# Tuning a minibinder against a peroxiredoxin

The target is a peroxiredoxin from a Nitrospinota bacterium, possibly one domain of the full protein: MSNGPTSGAQFVIFAHSGDYDRLYQVATLAVSASANGDDVRVILFFEALRRFADDDLDDTRLPASYGEEGSRIEARMKKARAHSVSDLIDTARQTGKLKLYACAAQVKFLDLSEEDLEGIVDEVISLPNFLKQTSGARTKLFI

The starting design is a 77-residue minibinder: NEKAAALIRLRGAIRVMKRFLRAQGVDREEAVEATKKARRVFVANLKSESPDEAIDIMLDDFKDEYGDEFDEFLRSQ

Backbone model:
């Protein structure tokens, strides 16, 4: 039985942004943490939840603040054959270590149905219950 | 874990359907809405079918609408 402080620890991400650079970070962190054996829990809010529910993670919408450099970054990612956000999330799912949540209030705000979330998230949960379940997490990130 | 494996297949199928629609000139928002409709077919059939059968029904329903062009697209993937 593992007794190391780093093995199997909870790694929690609160994700609200729909910007591609932030979604990419959520996905790569989920892959890395799940590959490390952590119990990875990602809860989705606002535009992050909408893009997941629409299964529309691969539209490379970088923030407008990138200006003209944004188009060049997008082109370089395509030329490099960078893994897409959807591929990275699926990789993390396949480890068996990732659990995706939709915040129950956000589901209502976005008028999402159970059908919209099927196969997308593992659980719809209230924020108070999520916080209770993750109170001992080693890592908590807001992206 | 039969349902988890089927959900991987579902997500792949939805993405292929979306890619097909975009190749046909359907804009992104319309393609998203069309694949949400397809996902609803999947969910409706989960009540009486296995997840894999529900995916097959979803794909057949989509093929009925788009015909041989979708079948040809699948073969080219």
């Amino acid at each position: 039985m593992s007794n190391g402080p780093t093995s199997g620890a909870q790694f929690v991400i609160f994700a609200h942004s729909g910007d591609y650079d932030r979604l990419y970070q959520v996905a790569t962190l989920a892959v890395s943490a799940s590959a490390n054996g952590d119990d990875v829990r990602v809860i989705l809010f606002f535009e992050a939840l909408r893009r997941f529910a629409d299964d529309d993670l691969d539209d490379t919408r970088l923030p407008a603040s990138y200006g003209e450099e944004g188009s060049r970054i997008e082109a370089r990612m395509k030329k490099a054959r960078a893994h897409s956000v959807s591929d990275l999330i699926d990789t993390a799912r396949q480890t068996g270590k990732l659990k995706l949540y939709a915040c129950a209030a956000q589901v209502k705000f976005l008028d999402l149905s159970e059908e919209d979330l099927e196969g997308i998230v593992d659980e719809v949960i209230s924020l108070p219950n999520f916080l209770k379940q993750t109170s001992g997490a080693r890592t908590k990130l807001f992206i | 874990n039969e349902k988890a494996a089927a959900l991987i297949r579902l997500r792949g199928a939805i993405r292929v359907m979306k890619r097909f629609l975009r190749a046909q000139g359907v804009d992104r928002e319309e393609a998203v809405e069309a694949t949400k409709k397809a996902r609803r077919v999947f969910v409706a059939n989960l009540k009486s079918e296995s997840p894999d059968e529900a995916i097959d029904i979803m794909l057949d329903d989509f093929k009925d609408e788009y015909g041989d062009e979708f079948d040809e697209f699948l073969r080219s993937q």

The site is strongly acidic. One stretch of the target presents D54, D55, D56 and D59, with R61 nearby. A helix carries S86, D87, D90, R93 and Q94, and a third patch runs from E115 and D116 into a loop holding E118, G119 and I120. The binder faces all this with its first two helices.

Mutations are always in the binder, and residues numbered 50 or higher belong to the target unless stated otherwise. Every structure and outcome here is a prediction, with no measured affinity behind it.

## Round 1: R15Q/V32R

On the binder's first helix, R15 forms salt bridges with D55 and D90, close to the like-charged R93. On the second, V32 rests against D54 and D56.

The variant underperforms the starting design in silico by a wide margin. It has no reliable predicted placement, so its contacts are unknown. Glutamine may be unable to replace a charge linking two aspartates, though R32 could also be responsible.

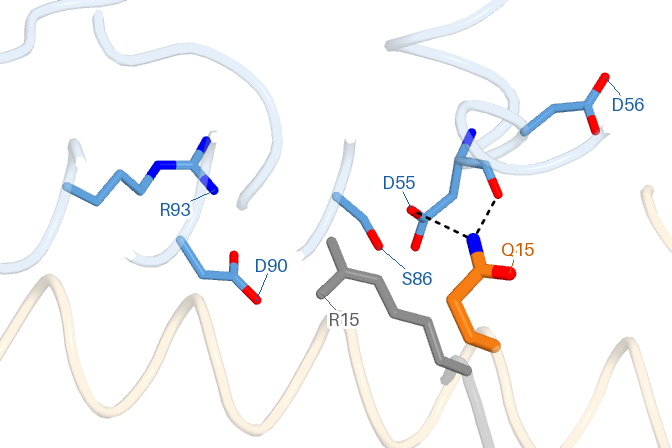
R15Q near target D55, D90 and R93, with the old side chain gray, the new one orange and target residues blue. In every panel, a dashed line is a polar contact in that particular model; the discussion ignores those that don't recur across predictions.

## Round 2: R11Y/R15H

R11 pairs with D90, lies along R93 and hydrogen-bonds to the G119 backbone. R15 is D90's other salt-bridge partner.

This pair falls far behind the start in silico, again without a trustworthy pose. Removing both arginines plausibly leaves D90 with no countercharge, since histidine is mostly neutral.

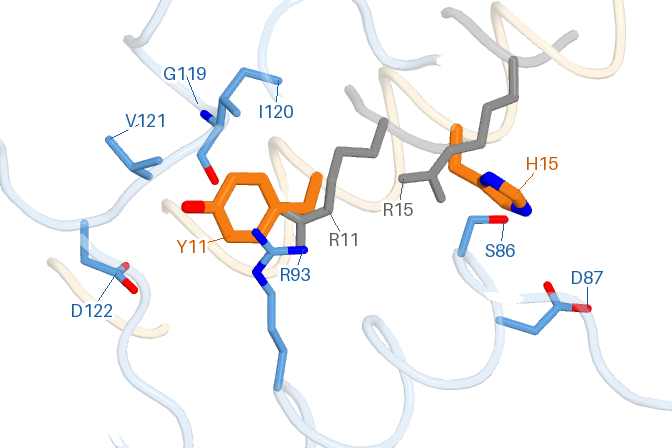
R11Y and R15H with target S86, D87, R93 and G119.

## Round 3: R28Y/V32I

R28, on the second helix, makes salt bridges with D56 and D59 near R61. V32 touches D54 and D56.

In silico, the variant underperforms. Y28 lies against both of the arginine's aspartates and hydrogen-bonds to D56, while I32 keeps the valine's partners. Binder R39 loses its salt bridge to D55. A bulky, neutral ring may suit this acidic loop poorly, but the two mutations are not separated here.

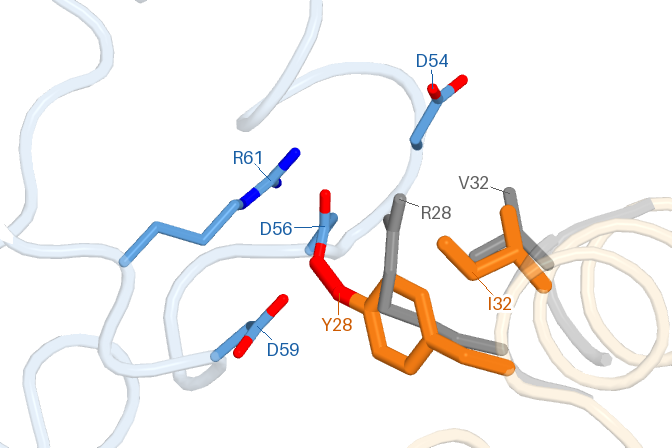
R28Y and V32I beside target D54, D56, D59 and R61.

## Round 4: R15Y/K18H

R15 links D55 to D90, and K18, a turn further along, hydrogen-bonds to the backbone of D54 and D55.

The design underperforms heavily in silico, and where it would sit is uncertain. Losing two positive charges beside a run of aspartates is a likely cause.

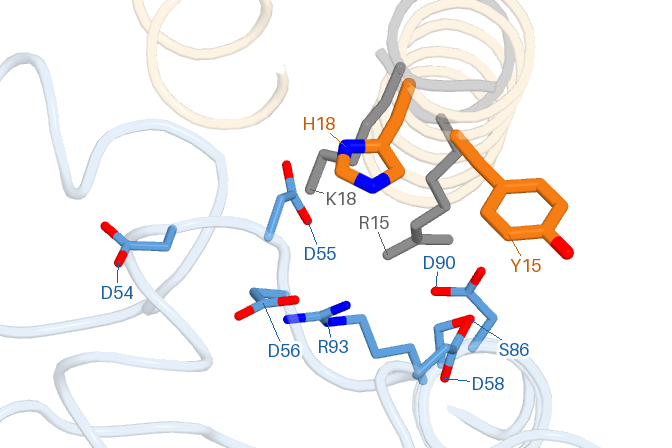
R15Y and K18H with target D54, D55, D56 and D90.

## Round 5: R39K/V43N

On the second helix, R39 pairs with D55, hydrogen-bonds to the E118 backbone and leans on I120. V43 sits against E115 and E118.

The starting design outperforms this one in silico. K39 keeps the backbone bond but loses D55 and I120, N43 hydrogen-bonds to E115, and binder K3 loses its salt bridge to E118. Lysine may lack the reach for arginine's several roles, or position 43 may prefer a nonpolar surface.

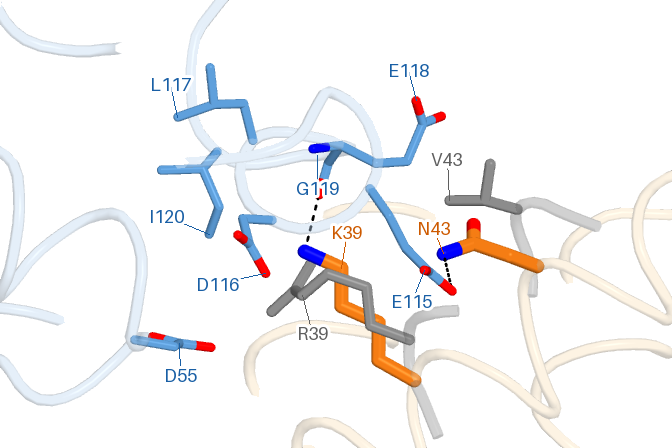
R39K and V43N near target D55, E115, E118 and I120.

## Round 6: I8N/R11N

I8 touches Q94 from the first helix, and its neighbor R11 engages D90, R93 and G119.

The double asparagine variant underperforms in silico. N8 hydrogen-bonds to Q94 and the D90 backbone, while N11 retains only the G119 bond. The K3 salt bridge and some second-helix packing also go. The new hydrogen bonds probably fail to repay what the larger side chains provided.

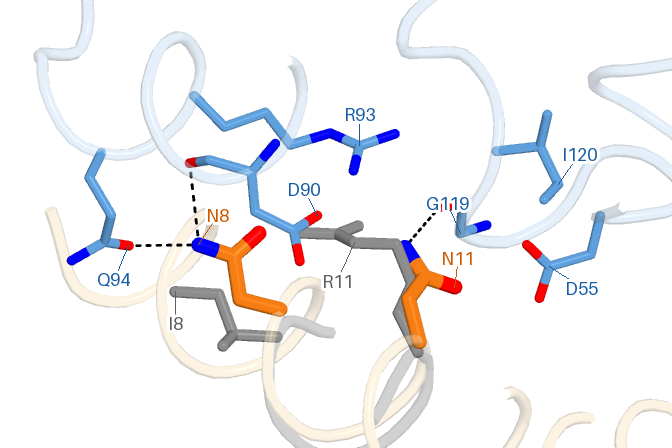
I8N and R11N with target D90, R93, Q94 and G119.

## Round 7: V32I/V43F

Both valines are on the second helix, V32 against D54 and D56, and V43 against E115 and E118.

The pair outperforms the start in silico and becomes the best design so far. I32 keeps the same partners and F43 settles against E118. R39 gives up its D55 salt bridge and gains a bond to the E115 backbone. Larger nonpolar groups may cover the surface better. V32I also appeared in round 3, so F43 is the more tempting explanation, though it is not tested alone.

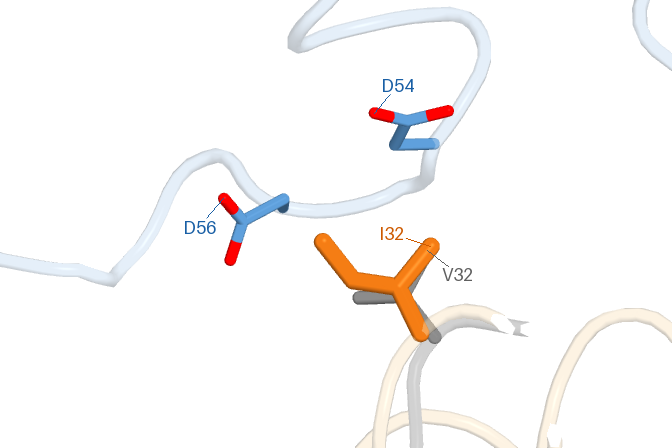
V32I next to target D54 and D56.

## Round 8: R15Q/K36E

R15 now touches S86 as well as pairing with D55 and D90. K36, on the second helix, forms a salt bridge with D54.

The variant drops far below the round 7 design in silico, with no dependable binding pose. It removes one positive charge and reverses another, so repulsion from the acidic site is a reasonable inference.

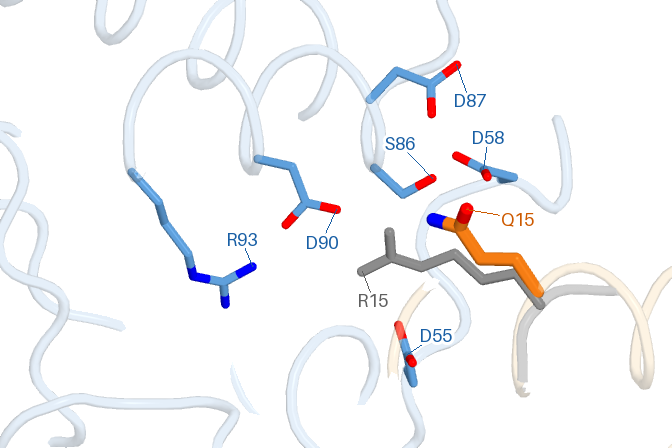
R15Q, overlaid on the earlier design's pose, with target D55, S86, D90 and R93.

## Round 9: R11H/K18A

R11 contacts D90, R93 and G119, while K18 bonds to the backbone of D54 and D55.

These mutations underperform in silico. H11 hydrogen-bonds to R93 and G119 but has no salt bridge to D90, and A18 makes no lasting contact. R15 trades D55 for D87, and binder L7 leaves G119. The shifts suggest that the first helix is less well anchored.

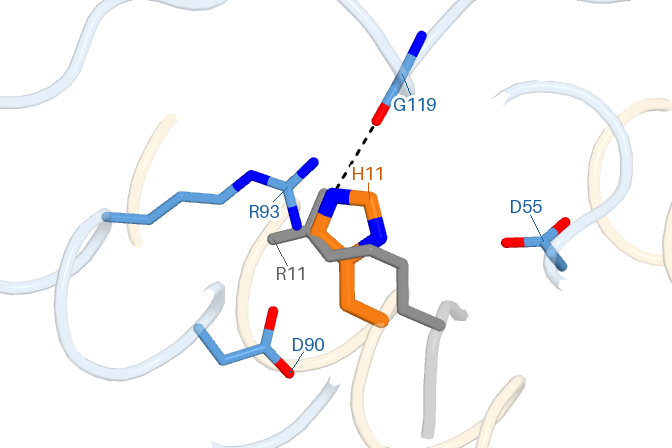
R11H among target D55, D90, R93 and G119.

## Round 10: L7F/F43Y

L7 rests on G119 and F43 on E118, approaching the same target loop from different helices.

In silico, the best design so far outperforms this variant. F7 covers E118 and G119, and Y43 touches E115 and hydrogen-bonds to the E118 backbone, while binder R40 loses its packing with E115. The mutated residues gain contacts, so these do not readily explain the decline.

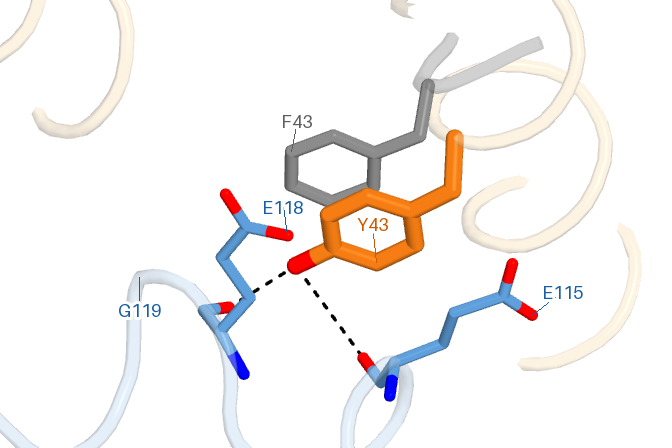
F43Y beside target E115, E118 and G119.

## Round 11: R15H/R39W

R15 holds D55 and D90 and touches S86. R39 hydrogen-bonds to the backbone of E115 and E118.

The combination underperforms in silico. H15 keeps only S86, now with a hydrogen bond. W39 bonds to D55 and lies across G119 and I120, and K18 picks up a salt bridge to D55. These gains may partly cushion the loss of two arginines.

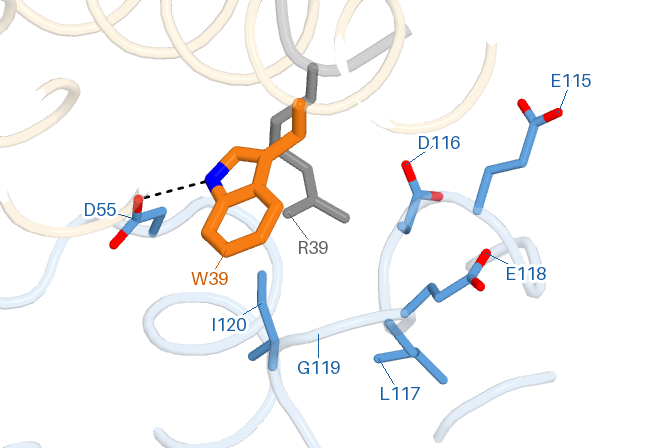
R39W with target D55, E115, E118, G119 and I120.

## Round 12: R15Y/R40D

R15 sits between D55 and D90, while R40, on the second helix, lies against E115.

A large drop follows, with the variant badly underperforming in silico. Y15 touches D58 in place of the arginine's partners, and D40 only grazes E115. Every variant lacking R15 has fallen behind, which points to the lost salt bridges, although the added negative charge could contribute.

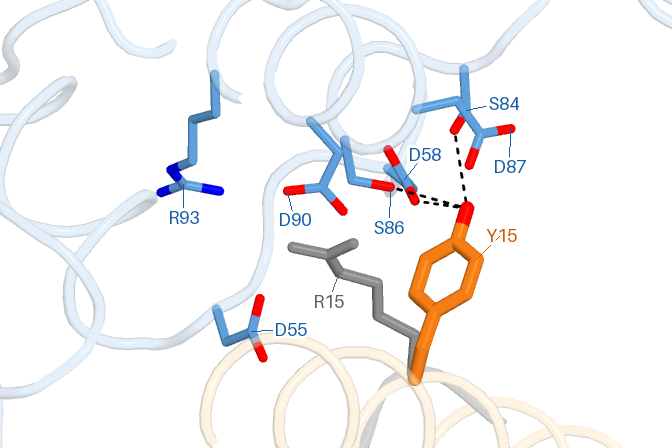
R15Y near target D55, D58, S86 and D90.

## Round 13: I8L/R40D

In the best design so far, I8 only brushes Q94, and R40 rests against E115.

The variant performs about the same in silico and is not kept. L8 contacts D90, D40 hardly reaches E115, and the K3 salt bridge disappears. R40D being tolerated here suggests that R15Y caused most of the drop in round 12.

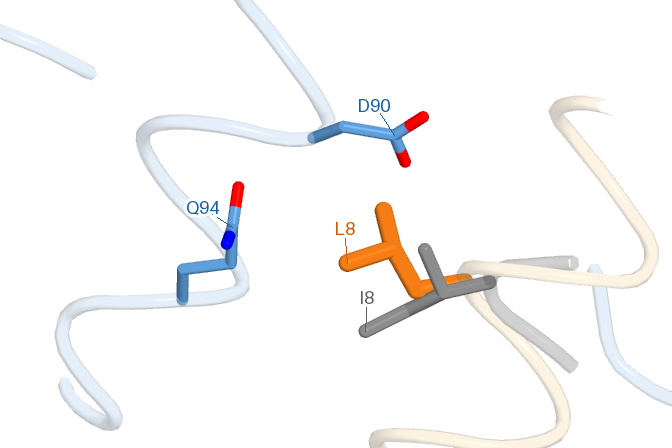
I8L with target D90 and Q94.

## Round 14: R11L/G12K

R11 pairs with D90 and bonds to G119, but also lies against the positively charged R93. Next door, G12 has no consistent contact.

This design outperforms the round 7 design in silico and takes its place. K12 forms a salt bridge with D87, and L11 lightly touches D55, D90, R93, G119 and I120. I8 gains contact with D90 and K18 pairs with D56, while K3 loses E118. Moving the charge along by one residue may ease repulsion from R93 while recruiting another aspartate, but neither mutation is tested alone.

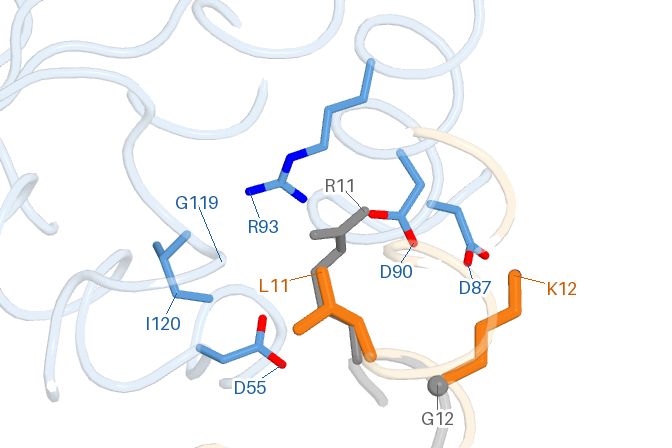
R11L and G12K with target D55, D87, D90 and R93.

## Round 15: L11R/R40Q

L11 makes light contacts around D90 and R93, and R40 currently forms a salt bridge with E115.

The variant underperforms in silico. R11 regains its former contacts, including the close approach to R93, and Q40 scarcely meets E115. The I8 contact with D90 and the K18 salt bridge are lost. Since position 40 tolerated aspartate earlier, leucine probably suits position 11 better when K12 is present.

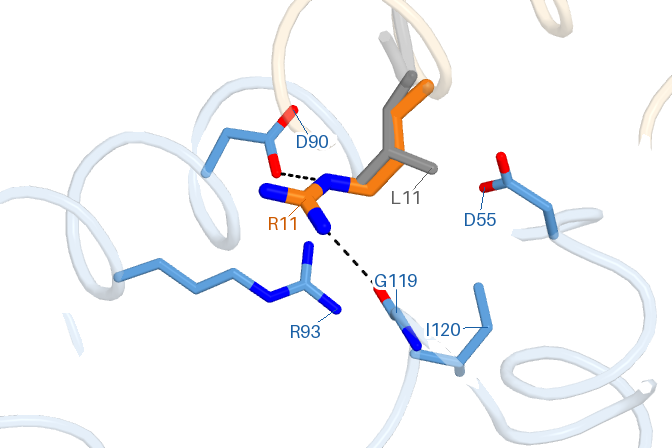
L11R among target D55, D90, R93 and G119.

## Round 16: Q24K/R40K

Q24, on the first helix, makes no sustained contact with the target. R40 pairs with E115.

In silico the result is essentially a tie, so the round 14 design stays. K24 remains out of contact and K40 preserves the salt bridge, consistent with an interface that has changed little.

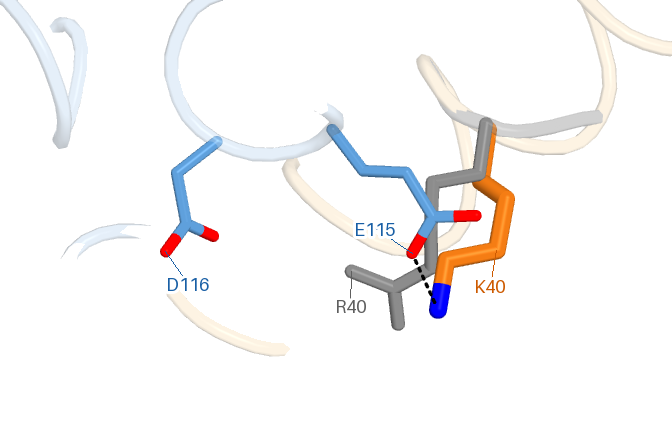
R40K beside target E115 and D116.

## Round 17: A4I/E49N

A4, near the start of the first helix, just reaches R93 and Q94. E49 lies in a binder loop with no regular target contact.

Together they outperform the round 14 design in silico, and both are carried forward. I4 rests against R93, while N49 stays clear of the target. Isoleucine may cover the nonpolar stem of the arginine, and removing a negative charge could help at a distance from this acidic site.

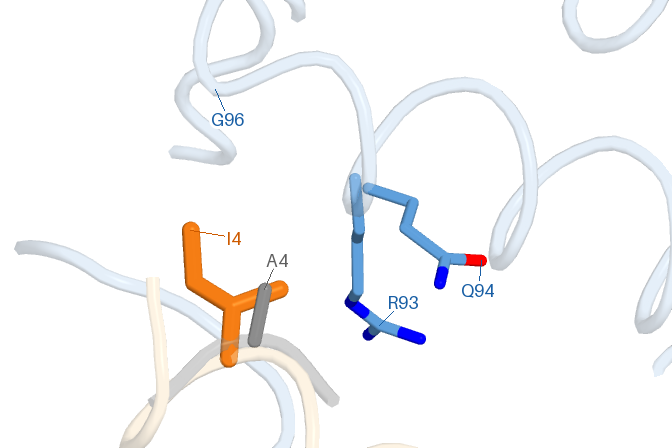
A4I with target R93, Q94 and G96.

## Round 18: L11Q/D71A

L11 sits loosely among D55, D90, R93, G119 and I120. The binder's D71, on its fourth helix, has no stable contact with the target.

This pair underperforms the round 17 design in silico. Q11 hydrogen-bonds to R93 and the new alanine makes no contact, while K12 loses its salt bridge to D87 and K18 its bridge to D56. Glutamine may shift the helix unfavorably, though an effect of D71A on the fold cannot be excluded.

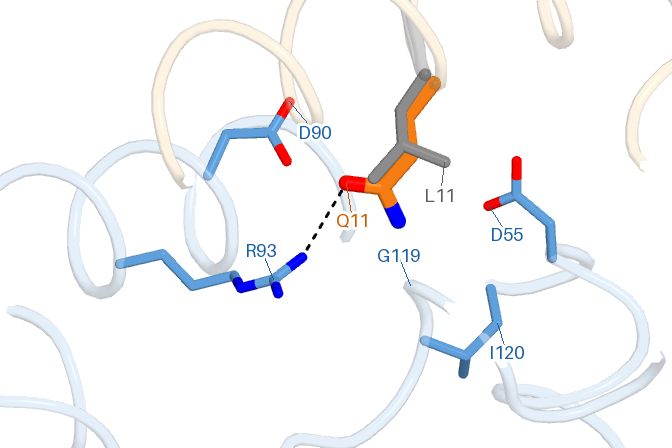
L11Q near target D55, D90, R93 and I120.

## Round 19: R28H/R40K

R28 pairs with D56 and D59 but sits close to R61. R40 lies against E115.

The variant holds level in silico and is not adopted. H28 hydrogen-bonds to D56, and K40 forms a salt bridge with E115. Losing R28's salt bridges may be offset by less repulsion from R61, so charge loss alone is an unlikely explanation for round 3.

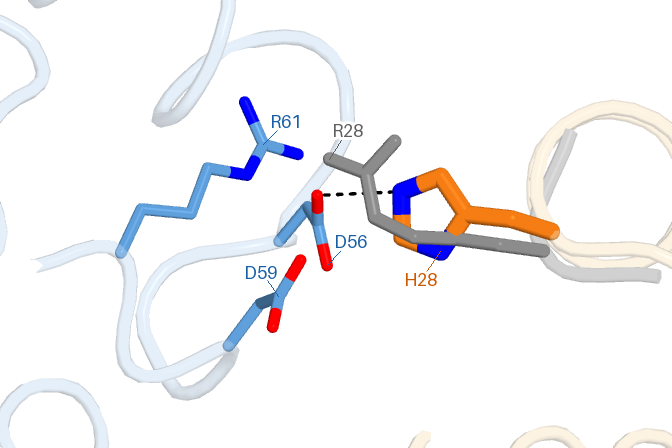
R28H with target D56, D59 and R61.

## The final design

The overall best is the round 17 design, A4I/R11L/G12K/V32I/V43F/E49N. It far outperforms the start in silico, and its interface is predicted with confidence.

Its sequence is: NEKIAALIRLLKAIRVMKRFLRAQGVDREEAIEATKKARRVFFANLKSNSPDEAIDIMLDDFKDEYGDEFDEFLRSQ

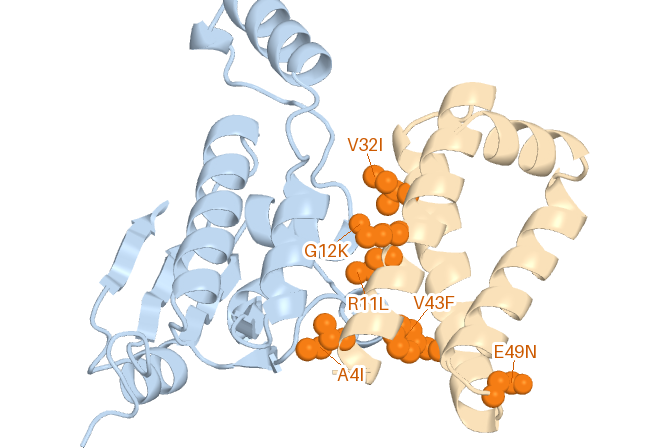
The final complex, with the target pale blue, the binder pale orange and side chains that differ from the start as orange spheres.

## What this target wants

The predictions favor long, positive side chains aimed at the target's aspartates. The strongest case is binder R15, bridging D55 and D90: every variant replacing it underperforms, usually by a lot, though always with a second mutation. K12 pairs with D87 and D90 in the final model, K18 with D56, and K36 with D54 and D116. Arginine also looks worth keeping at 39, where it bonds to the backbone of A53, D116 and E118.

Around these charges, the predictions favor nonpolar side chains: I4 against R93, L7 against G119, I8 against D90 and Q94, I32 against D54 and D56, and F43 against E118 and G119. Position 11, beside R93, appears to prefer leucine when lysine occupies 12. Position 40 is forgiving, and 28 seems to accept histidine.

The computed results argue against neutralizing R15, placing an acid at 36, or putting a positive charge at 11 alongside K12. They also discourage trading nonpolar contacts for extra hydrogen bonds, since variants that do so at 8, 11 and 43 all underperform.